Engineer: The target is a lasso peptide biosynthesis PqqD family chaperone from Chloroflexota, possibly a single domain of it.

Target sequence: MITLKSSVVYNSQHVVATEVDQDVVILNSQSGKYFGLDEVGARVWELVQTPQRVEDIVETIYNEYDVDKQQCQEDLTLLLEQLQESGLVQVL

Starting antibody Fv, with heavy (HC) and light (LC) chains each numbered sequentially: VH: EVQLVESGGGLVQPGGSLRLSCAASEFTISKHHMSWVRQAPGKGLEWVSVIHKNGLTLYADSVKGRFTISRDNSKNTLYLQMNSLRAEDTGVYYCARGKLTRIEYWGQGTLVTVSS VL: DIQMTQSPSSLSASVGDRVTITCQASQDIFKRVNWYQQKPGKAPKLLIFDASRLQTGVPSRFSASGSGTDFTFTISSLQPEDIATYYCHQGYTLKHTFGQGTRLEIK

Structure prediction before any mutation:
Amino acid sequence: MITLKSSVVYNSQHVVATEVDQDVVILNSQSGKYFGLDEVGARVWELVQTPQRVEDIVETIYNEYDVDKQQCQEDLTLLLEQLQESGLVQVL
Amino acid sequence: EVQLVESGGGLVQPGGSLRLSCAASEFTISKHHMSWVRQAPGKGLEWVSVIHKNGLTLYADSVKGRFTISRDNSKNTLYLQMNSLRAEDTGVYYCARGKLTRIEYWGQGTLVTVSS
Amino acid sequence: DIQMTQSPSSLSASVGDRVTITCQASQDIFKRVNWYQQKPGKAPKLLIFDASRLQTGVPSRFSASGSGTDFTFTISSLQPEDIATYYCHQGYTLKHTFGQGTRLEIK
């Protein structure tokens, strides 16, 4: 379970990512599955290239996009759980 | 307005080949993710293939090895080369523009009939 | 591949009725579900993306919700122009899949 106090980073040993303008295509090399992240999700992917506390990711996205902060927290937590379940990020 | 116009459908025998075209207007095809989606008569939608902005392609297992998606950026046109056609390939083929996670714009479709 | 199963496969309802269509994914796909409308003889049209977000220009009588494996699509007050087949669609993986469709008729 990911909370605002969790720290996350991409799973460097099993992930290959290719940027496509403002989007990213990600291969999990263990599962052979491809995943896509558009615009905001691609920005989150950029942030998790180094270890990040979830609350810091939320603050960054909130400051960069015209979004409601509570909705941003909920959406980003769910996105990070998706990335973890897909094997693309890990909780530290 | 975004417009996508498919052409090249028709009647073809099993084992034959057909090339579909999709002319795009009001946007530059190479700056978007482009897909083909098909629909057998009276049936549901089936995703067929995508070519991403950077040229990376993916295919449904049912067509992999037989179909090739490509584009000609100078003509702003998307293609689907269909080889070794089977009866189950019969349907309307839609050209589509979208995001990595969804399809946002669809053409009107072109009918492909594979029959003896 | 991820399978998307819709219920019901067809339904009839009267103008003004509340209509609900469900979609079940064969695995957890979080909120990576989209809903499309296909009117007879026409191409599909995107109505809702990421489980609940309304596409620009889509009337507010359309809504959807869900997360995980179970998703719903609702028309709050059915209109005559809503005669169509409705499809759910997963965008969790890049090999997209659609539900089999729900054909909606008006009594």

Analyst: Every structure and outcome here is a computed prediction, not an assay measurement.

Engineer: What happens with HC His33→Tyr, Asn54→Asp and Thr101→Asp?

Analyst: The candidate underperforms the starting baseline in silico and has no reliable placement. In the baseline, HC His33 and Asn54 touch target Val20, while HC His33 and Thr101 hydrogen-bond to target Asp23 and Asp38, respectively. Adding acids near an acidic surface may cause repulsion, but no replacement is isolated.

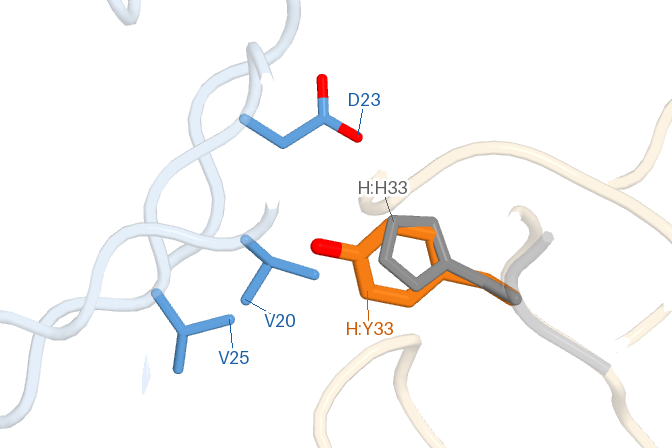
HC His33→Tyr is overlaid on the earlier pose near target Val20, Asp23 and Val25, with the old side chain gray, the new orange and target residues blue. Throughout, dashed lines are the polar contacts of just the one model drawn; the text follows the consensus of the predictions, so the two can differ.

Engineer: And HC Leu58→Gln with LC Phe30→Pro and Tyr92→His?

Analyst: That is computed to be unfavorable, with an uncertain pose. HC Leu58 normally meets target Tyr34, LC Phe30 covers the target helix around Leu78 and Gln82, and LC Tyr92 touches target Phe35 and hydrogen-bonds to Ser86. Smaller or more polar replacements plausibly sacrifice nonpolar contact.

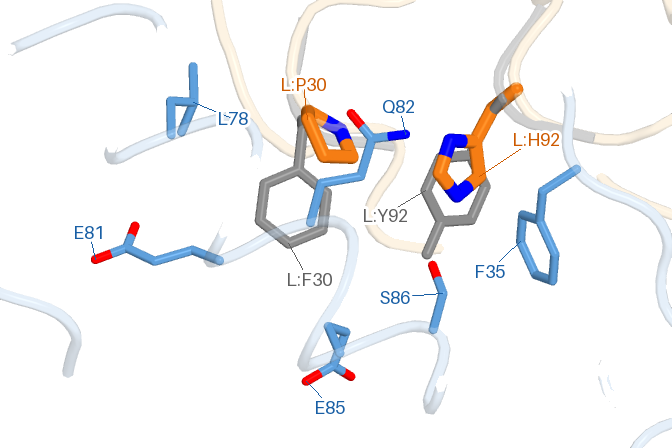
LC Tyr92→His and Phe30→Pro are overlaid on the earlier pose near target Phe35, Leu78, Gln82 and Ser86.

Engineer: How about HC Leu58→Val with LC Lys31→Ile and Arg32→Lys?

Analyst: It underperforms badly in silico. The original residues reach target Tyr34, Leu78 and Gln82, respectively, the last by a hydrogen bond. Shorter side chains may fall short, though without a dependable pose that is conjecture.

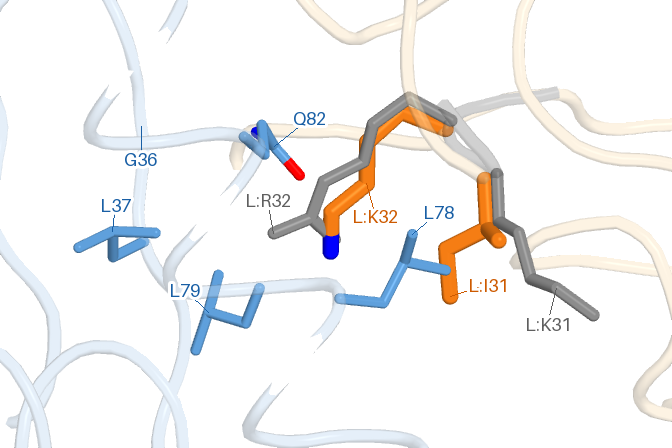
LC Arg32→Lys and Lys31→Ile are overlaid on the earlier pose near target Leu78, Leu79 and Gln82.

Engineer: What does HC Lys53→Arg do alone?

Analyst: It is computed to be about neutral, so lysine stays. Both residues touch target Val20 and form a salt bridge with Asp23. Arginine adds a hydrogen bond to the Val20 backbone without apparent benefit, suggesting that either positive side chain serves.

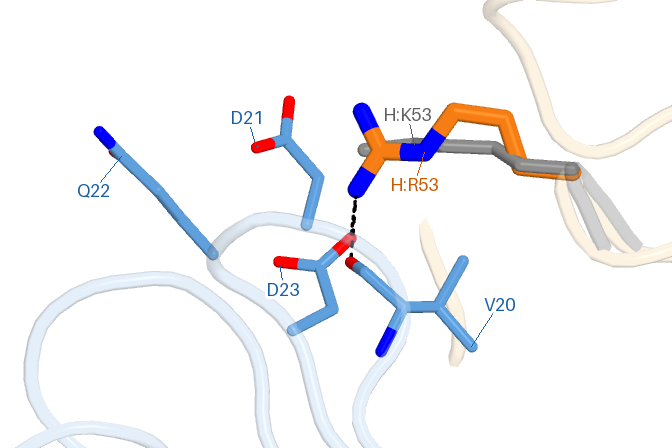
HC Lys53→Arg is shown with target Val20, Asp21 and Asp23.

Engineer: And HC Leu100→Thr?

Analyst: This outperforms in silico and becomes the baseline. Leucine lies against target Asp23, Val25 and Gly36. Threonine keeps the Gly36 contact and a backbone hydrogen bond to target Asp38, and adds bonds to Asp38 and the Gly36 backbone. Nearby, HC Thr101 loses its Asp38 bond, while HC Lys99 gains a salt bridge with target Glu39. A small hydroxyl-bearing residue seems to suit this polar strand edge.

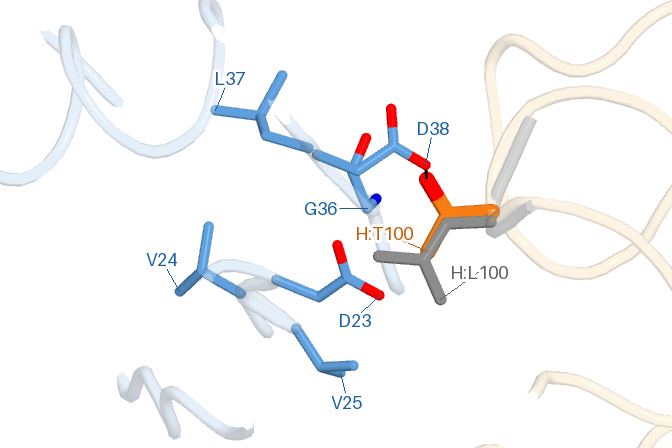
HC Leu100→Thr is shown with target Asp23, Val25, Gly36 and Asp38.

Engineer: What about HC Asn54→Thr with LC Thr93→Val?

Analyst: The pair is computed to be favorable, and both carry forward. HC Thr54 retains target Val20 and adds Thr18, while LC Val93 retains target Phe35 and adds Lys33. Broader nonpolar contact may help, though the contributions cannot be separated.

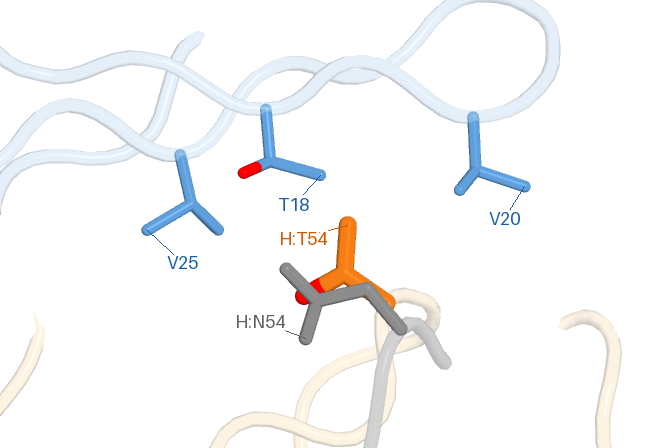
HC Asn54→Thr is shown with target Thr18, Val20 and Val25.

Engineer: How does HC Leu58→Glu fare?

Analyst: It is computed to be strongly unfavorable. Leucine rests against target Tyr34, which glutamate only grazes. LC Leu94 also loses contact with target Val25, Phe35 and Gly36. A charge here apparently unsettles a hydrophobic patch shared by both antibody chains.

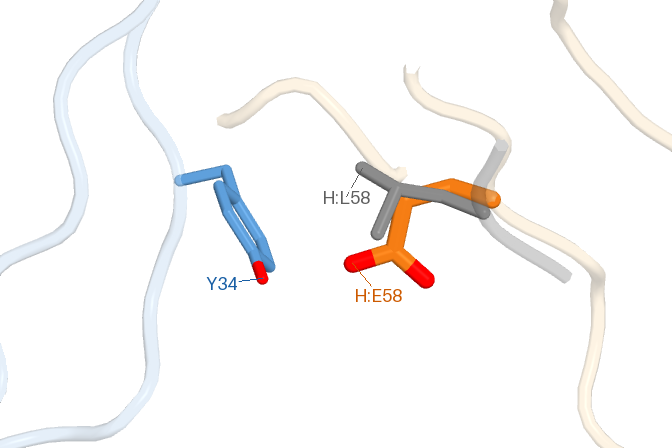
HC Leu58→Glu is shown beside target Tyr34.

Engineer: And LC Phe30→Tyr with Leu94→Phe?

Analyst: Together they underperform by a wide margin in silico, leaving the pose unresolved. In the baseline, LC Phe30 meets target Glu81, Gln82 and Glu85, and LC Leu94 sits against target Val25 and Tyr34 through Gly36. Extra bulk may fit poorly in this arrangement, but the contacts establish no cause.

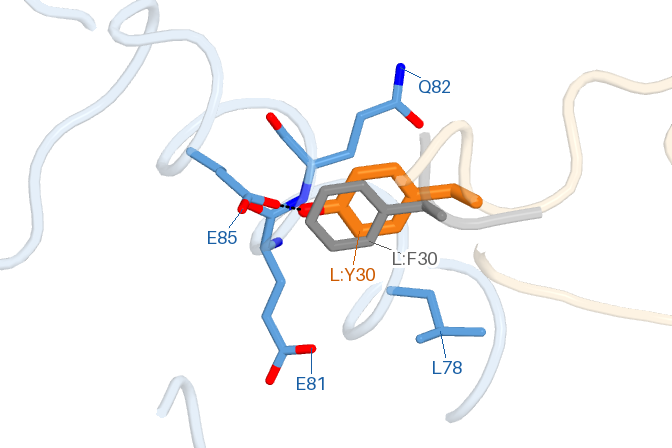
LC Phe30→Tyr is shown with target Leu78, Glu81, Gln82 and Glu85.

Engineer: What if LC Phe30→Tyr comes with Arg32→Tyr and Tyr92→Asn?

Analyst: That combination outperforms in silico and becomes the baseline. The pose shifts. LC Tyr30 leaves target Glu81 and Glu85 for Leu78 and Leu79, keeping Gln82 and hydrogen-bonding to the Asp75 backbone. LC Tyr32 trades arginine's bond to target Gln82 for contact with Leu37 and bonds to Asp38. LC Asn92 gives up target Phe35 and Ser86 but bonds to Gln82 and, backbone to backbone, Gly36. HC Thr100 loses its bonds to the target, so the light chain seems to take over that strand edge.

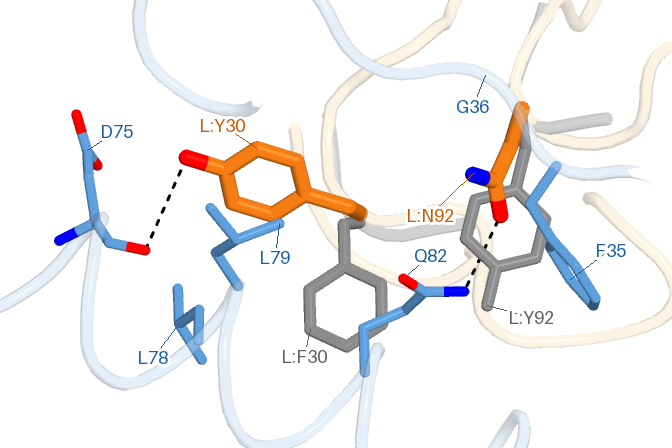
LC Phe30→Tyr and Tyr92→Asn are shown near target Gly36, Asp75, Leu79 and Gln82, with the old binder overlaid on the new pose.

Engineer: What comes of HC His52→Leu and Thr54→Ser with LC Leu94→Phe?

Analyst: The set is computed to be favorable, and all three join the baseline. HC Leu52 keeps target Val25, perhaps a better nonpolar match, while HC Ser54 lets go of target Val20. LC Phe94 loses target Phe35 but retains Val25, Tyr34 and the backbone bond to Tyr34. LC Asn92 gains another bond to the target Gly36 backbone. Phenylalanine at LC 94 also features in an unfavorable candidate, so its surroundings probably matter.

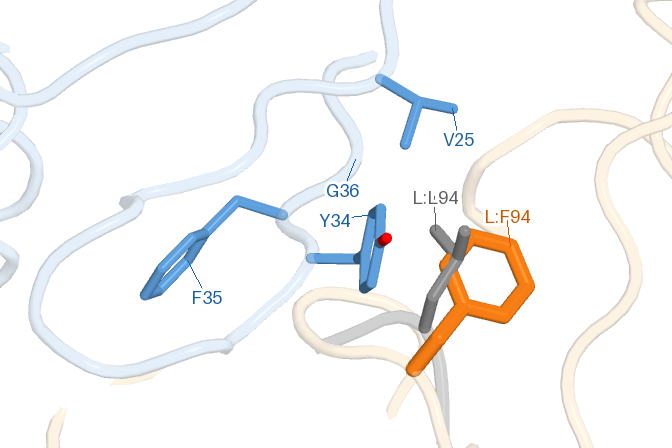
LC Leu94→Phe is shown with target Val25, Tyr34, Phe35 and Gly36.

Engineer: And LC Lys31→Arg?

Analyst: It performs about level with the baseline in silico and is not adopted. Lysine only brushes target Asp38 and Asp75, and arginine makes no lasting contact, so the position seems peripheral in this pose.

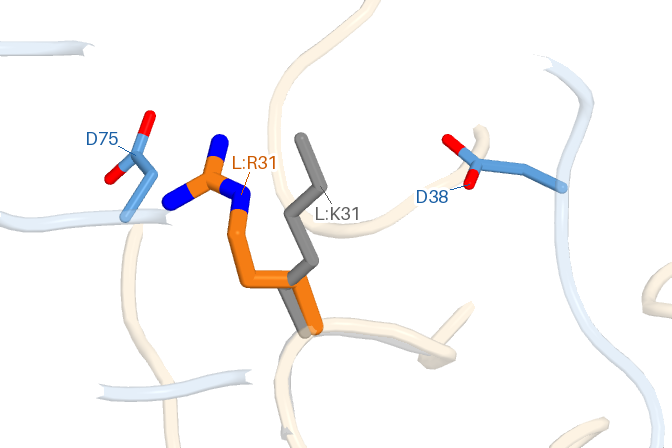
LC Lys31→Arg is shown near target Asp38 and Asp75.

Engineer: How about LC Lys31→Tyr, Tyr32→Leu and Val93→Tyr?

Analyst: These are computed to be very unfavorable, and the docking is uncertain. LC Lys31 has little contact to lose, but leucine cannot reproduce the hydroxyl bonding available to LC Tyr32 near target Asp38. Tyrosine might also crowd the place where LC Val93 meets target Lys33 and Phe35.

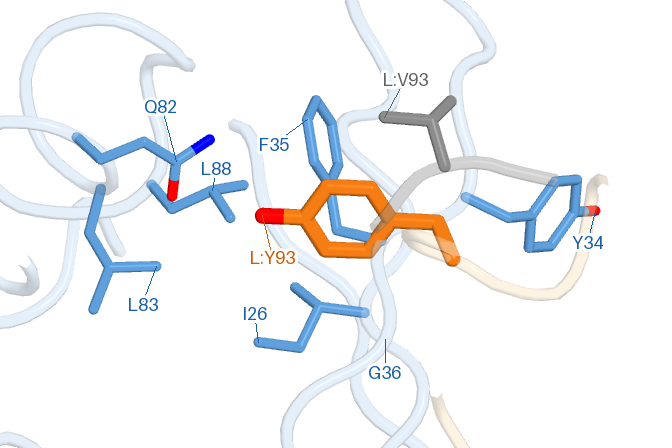
LC Val93→Tyr is overlaid on the earlier pose near target Tyr34, Phe35, Gly36 and Gln82.

Engineer: What about HC Leu52→Glu and Thr100→His with LC Asn92→Asp?

Analyst: The candidate underperforms heavily in silico, with no trustworthy pose. It puts charge where HC Leu52 meets target Val25, and bulk where HC Thr100 meets target Gly36. It also removes the side-chain hydrogen-bond donor of LC Asn92, near target Gly36 and Gln82. Any of these could contribute.

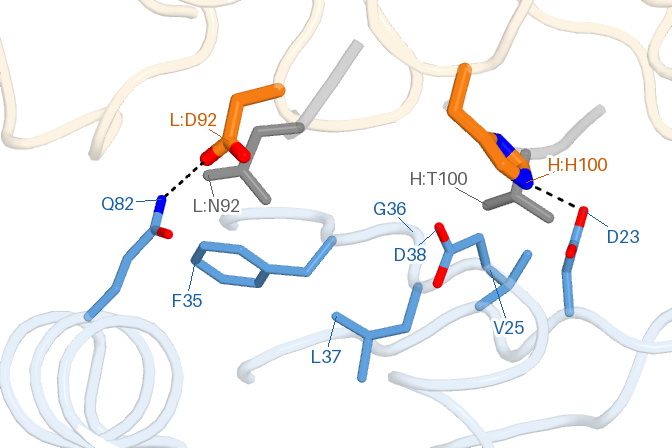
LC Asn92→Asp and HC Thr100→His are shown near target Gly36, Asp38 and Gln82.

Engineer: And HC Thr100→Leu with LC Tyr32→Lys and Phe94→Ile?

Analyst: The computed result is sharply unfavorable. HC Leu100 reaches beyond target Gly36 to Asp23, Val25 and Leu37, and LC Ile94 adds target Phe35 and Gly36. However, LC Lys32 only skims target Gln82, abandoning tyrosine's hold on Leu37 and Asp38, and LC Asp28 loses its backbone bond to target Gln82. The added nonpolar contact apparently cannot compensate.

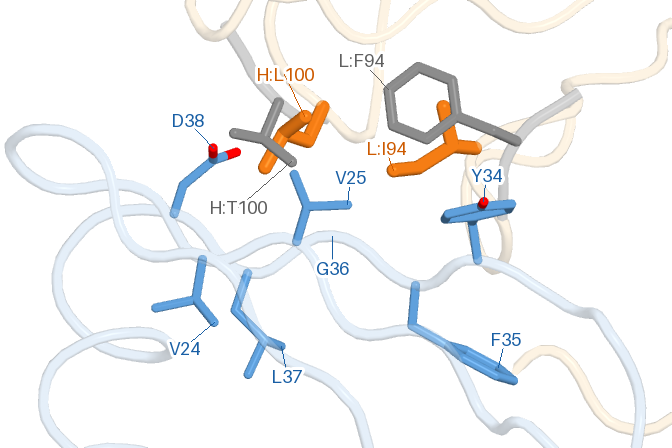
HC Thr100→Leu and LC Phe94→Ile are shown with target Val25, Tyr34, Gly36 and Leu37.

Engineer: What happens with HC Leu52→Val and LC Tyr30→Asn?

Analyst: They underperform markedly in silico. HC Val52 still touches target Val25. LC Asn30 retains target Leu79 and Gln82 but loses Leu78 and the bond to the Asp75 backbone, while LC Lys31 gains a salt bridge with target Asp38. Losing tyrosine's reach is a plausible cause, though valine may share responsibility.

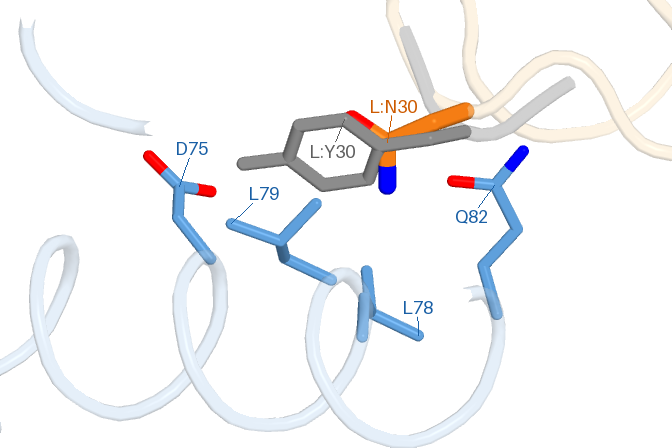
LC Tyr30→Asn is shown with target Asp75, Leu78, Leu79 and Gln82.

Engineer: And HC Leu52→Val with LC Asp28→Asn and Asn92→Asp?

Analyst: This is computed to be highly unfavorable, and no pose is dependable. Neutralizing LC Asp28 could ease repulsion from target Glu85. However, valine shortens the side chain facing target Val25, and aspartate at LC 92 cannot donate side-chain hydrogen bonds near target Gly36. Their separate effects remain unknown.

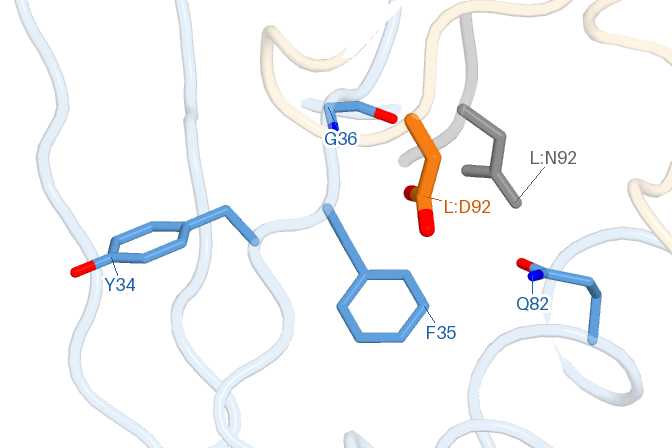
LC Asn92→Asp is overlaid on the earlier pose near target Phe35, Gly36 and Gln82.

Engineer: How about HC Gly98→Lys with LC Lys31→Arg and Asn92→Leu?

Analyst: In silico it underperforms severely, without a credible placement. LC Lys31→Arg is neutral alone, which points toward the others. HC Gly98 has no steady target contact, but lysine could distort its loop. Leucine lacks the amide with which LC Asn92 can bond around target Gly36 and Gln82.

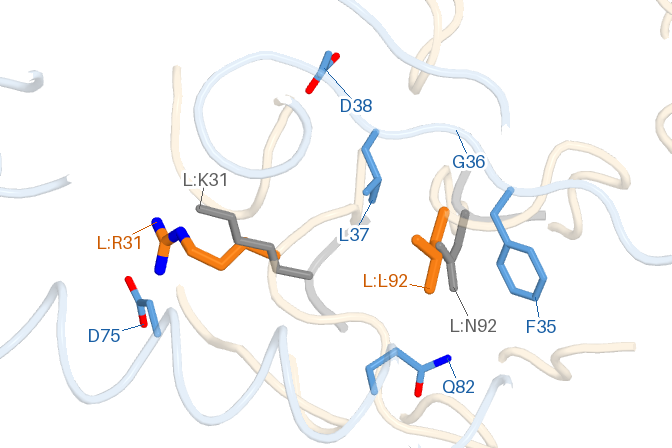
LC Asn92→Leu and Lys31→Arg are shown near target Gly36, Asp38, Asp75 and Gln82.

Engineer: Which design is best overall?

Analyst: It is the baseline carrying HC Leu52, Ser54 and Thr100 with LC Tyr30, Tyr32, Asn92, Val93 and Phe94. It far outperforms the start in silico, with a confidently predicted interface.

Its sequence is: VH: EVQLVESGGGLVQPGGSLRLSCAASEFTISKHHMSWVRQAPGKGLEWVSVILKSGLTLYADSVKGRFTISRDNSKNTLYLQMNSLRAEDTGVYYCARGKTTRIEYWGQGTLVTVSS VL: DIQMTQSPSSLSASVGDRVTITCQASQDIYKYVNWYQQKPGKAPKLLIFDASRLQTGVPSRFSASGSGTDFTFTISSLQPEDIATYYCHQGNVFKHTFGQGTRLEIK

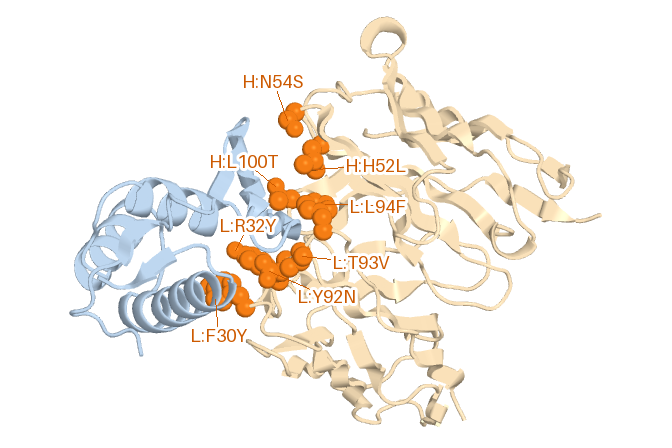
The whole final complex is shown with the target pale blue, the binder pale orange and side chains differing from the start as orange spheres.

Engineer: What does this target want from a binder?

Analyst: The predictions favor nonpolar cover for target Val25, Tyr34 and Phe35, supplied by HC Leu52, Leu56 and Leu58 and LC Val93 and Phe94. Beside that patch, they favor hydrogen bonds along the target strand, from the LC Phe94 backbone to Tyr34, LC Asn92 to Gly36 and LC Tyr32 to Asp38. Small HC Thr100 suits target Gly36, and a positive residue at HC 53 complements target Asp23. On the target's helix, they favor LC Tyr30 spanning Asp75 to Gln82, with LC Asn92 also bonding to Gln82.

They disfavor an acid at HC 58 and, less certainly because those replacements come in groups, losing either LC tyrosine at 30 or 32, or the amide at LC 92. The preferred side chains appear to work as a set, so each is best judged alongside its neighbors and within the modelled pose.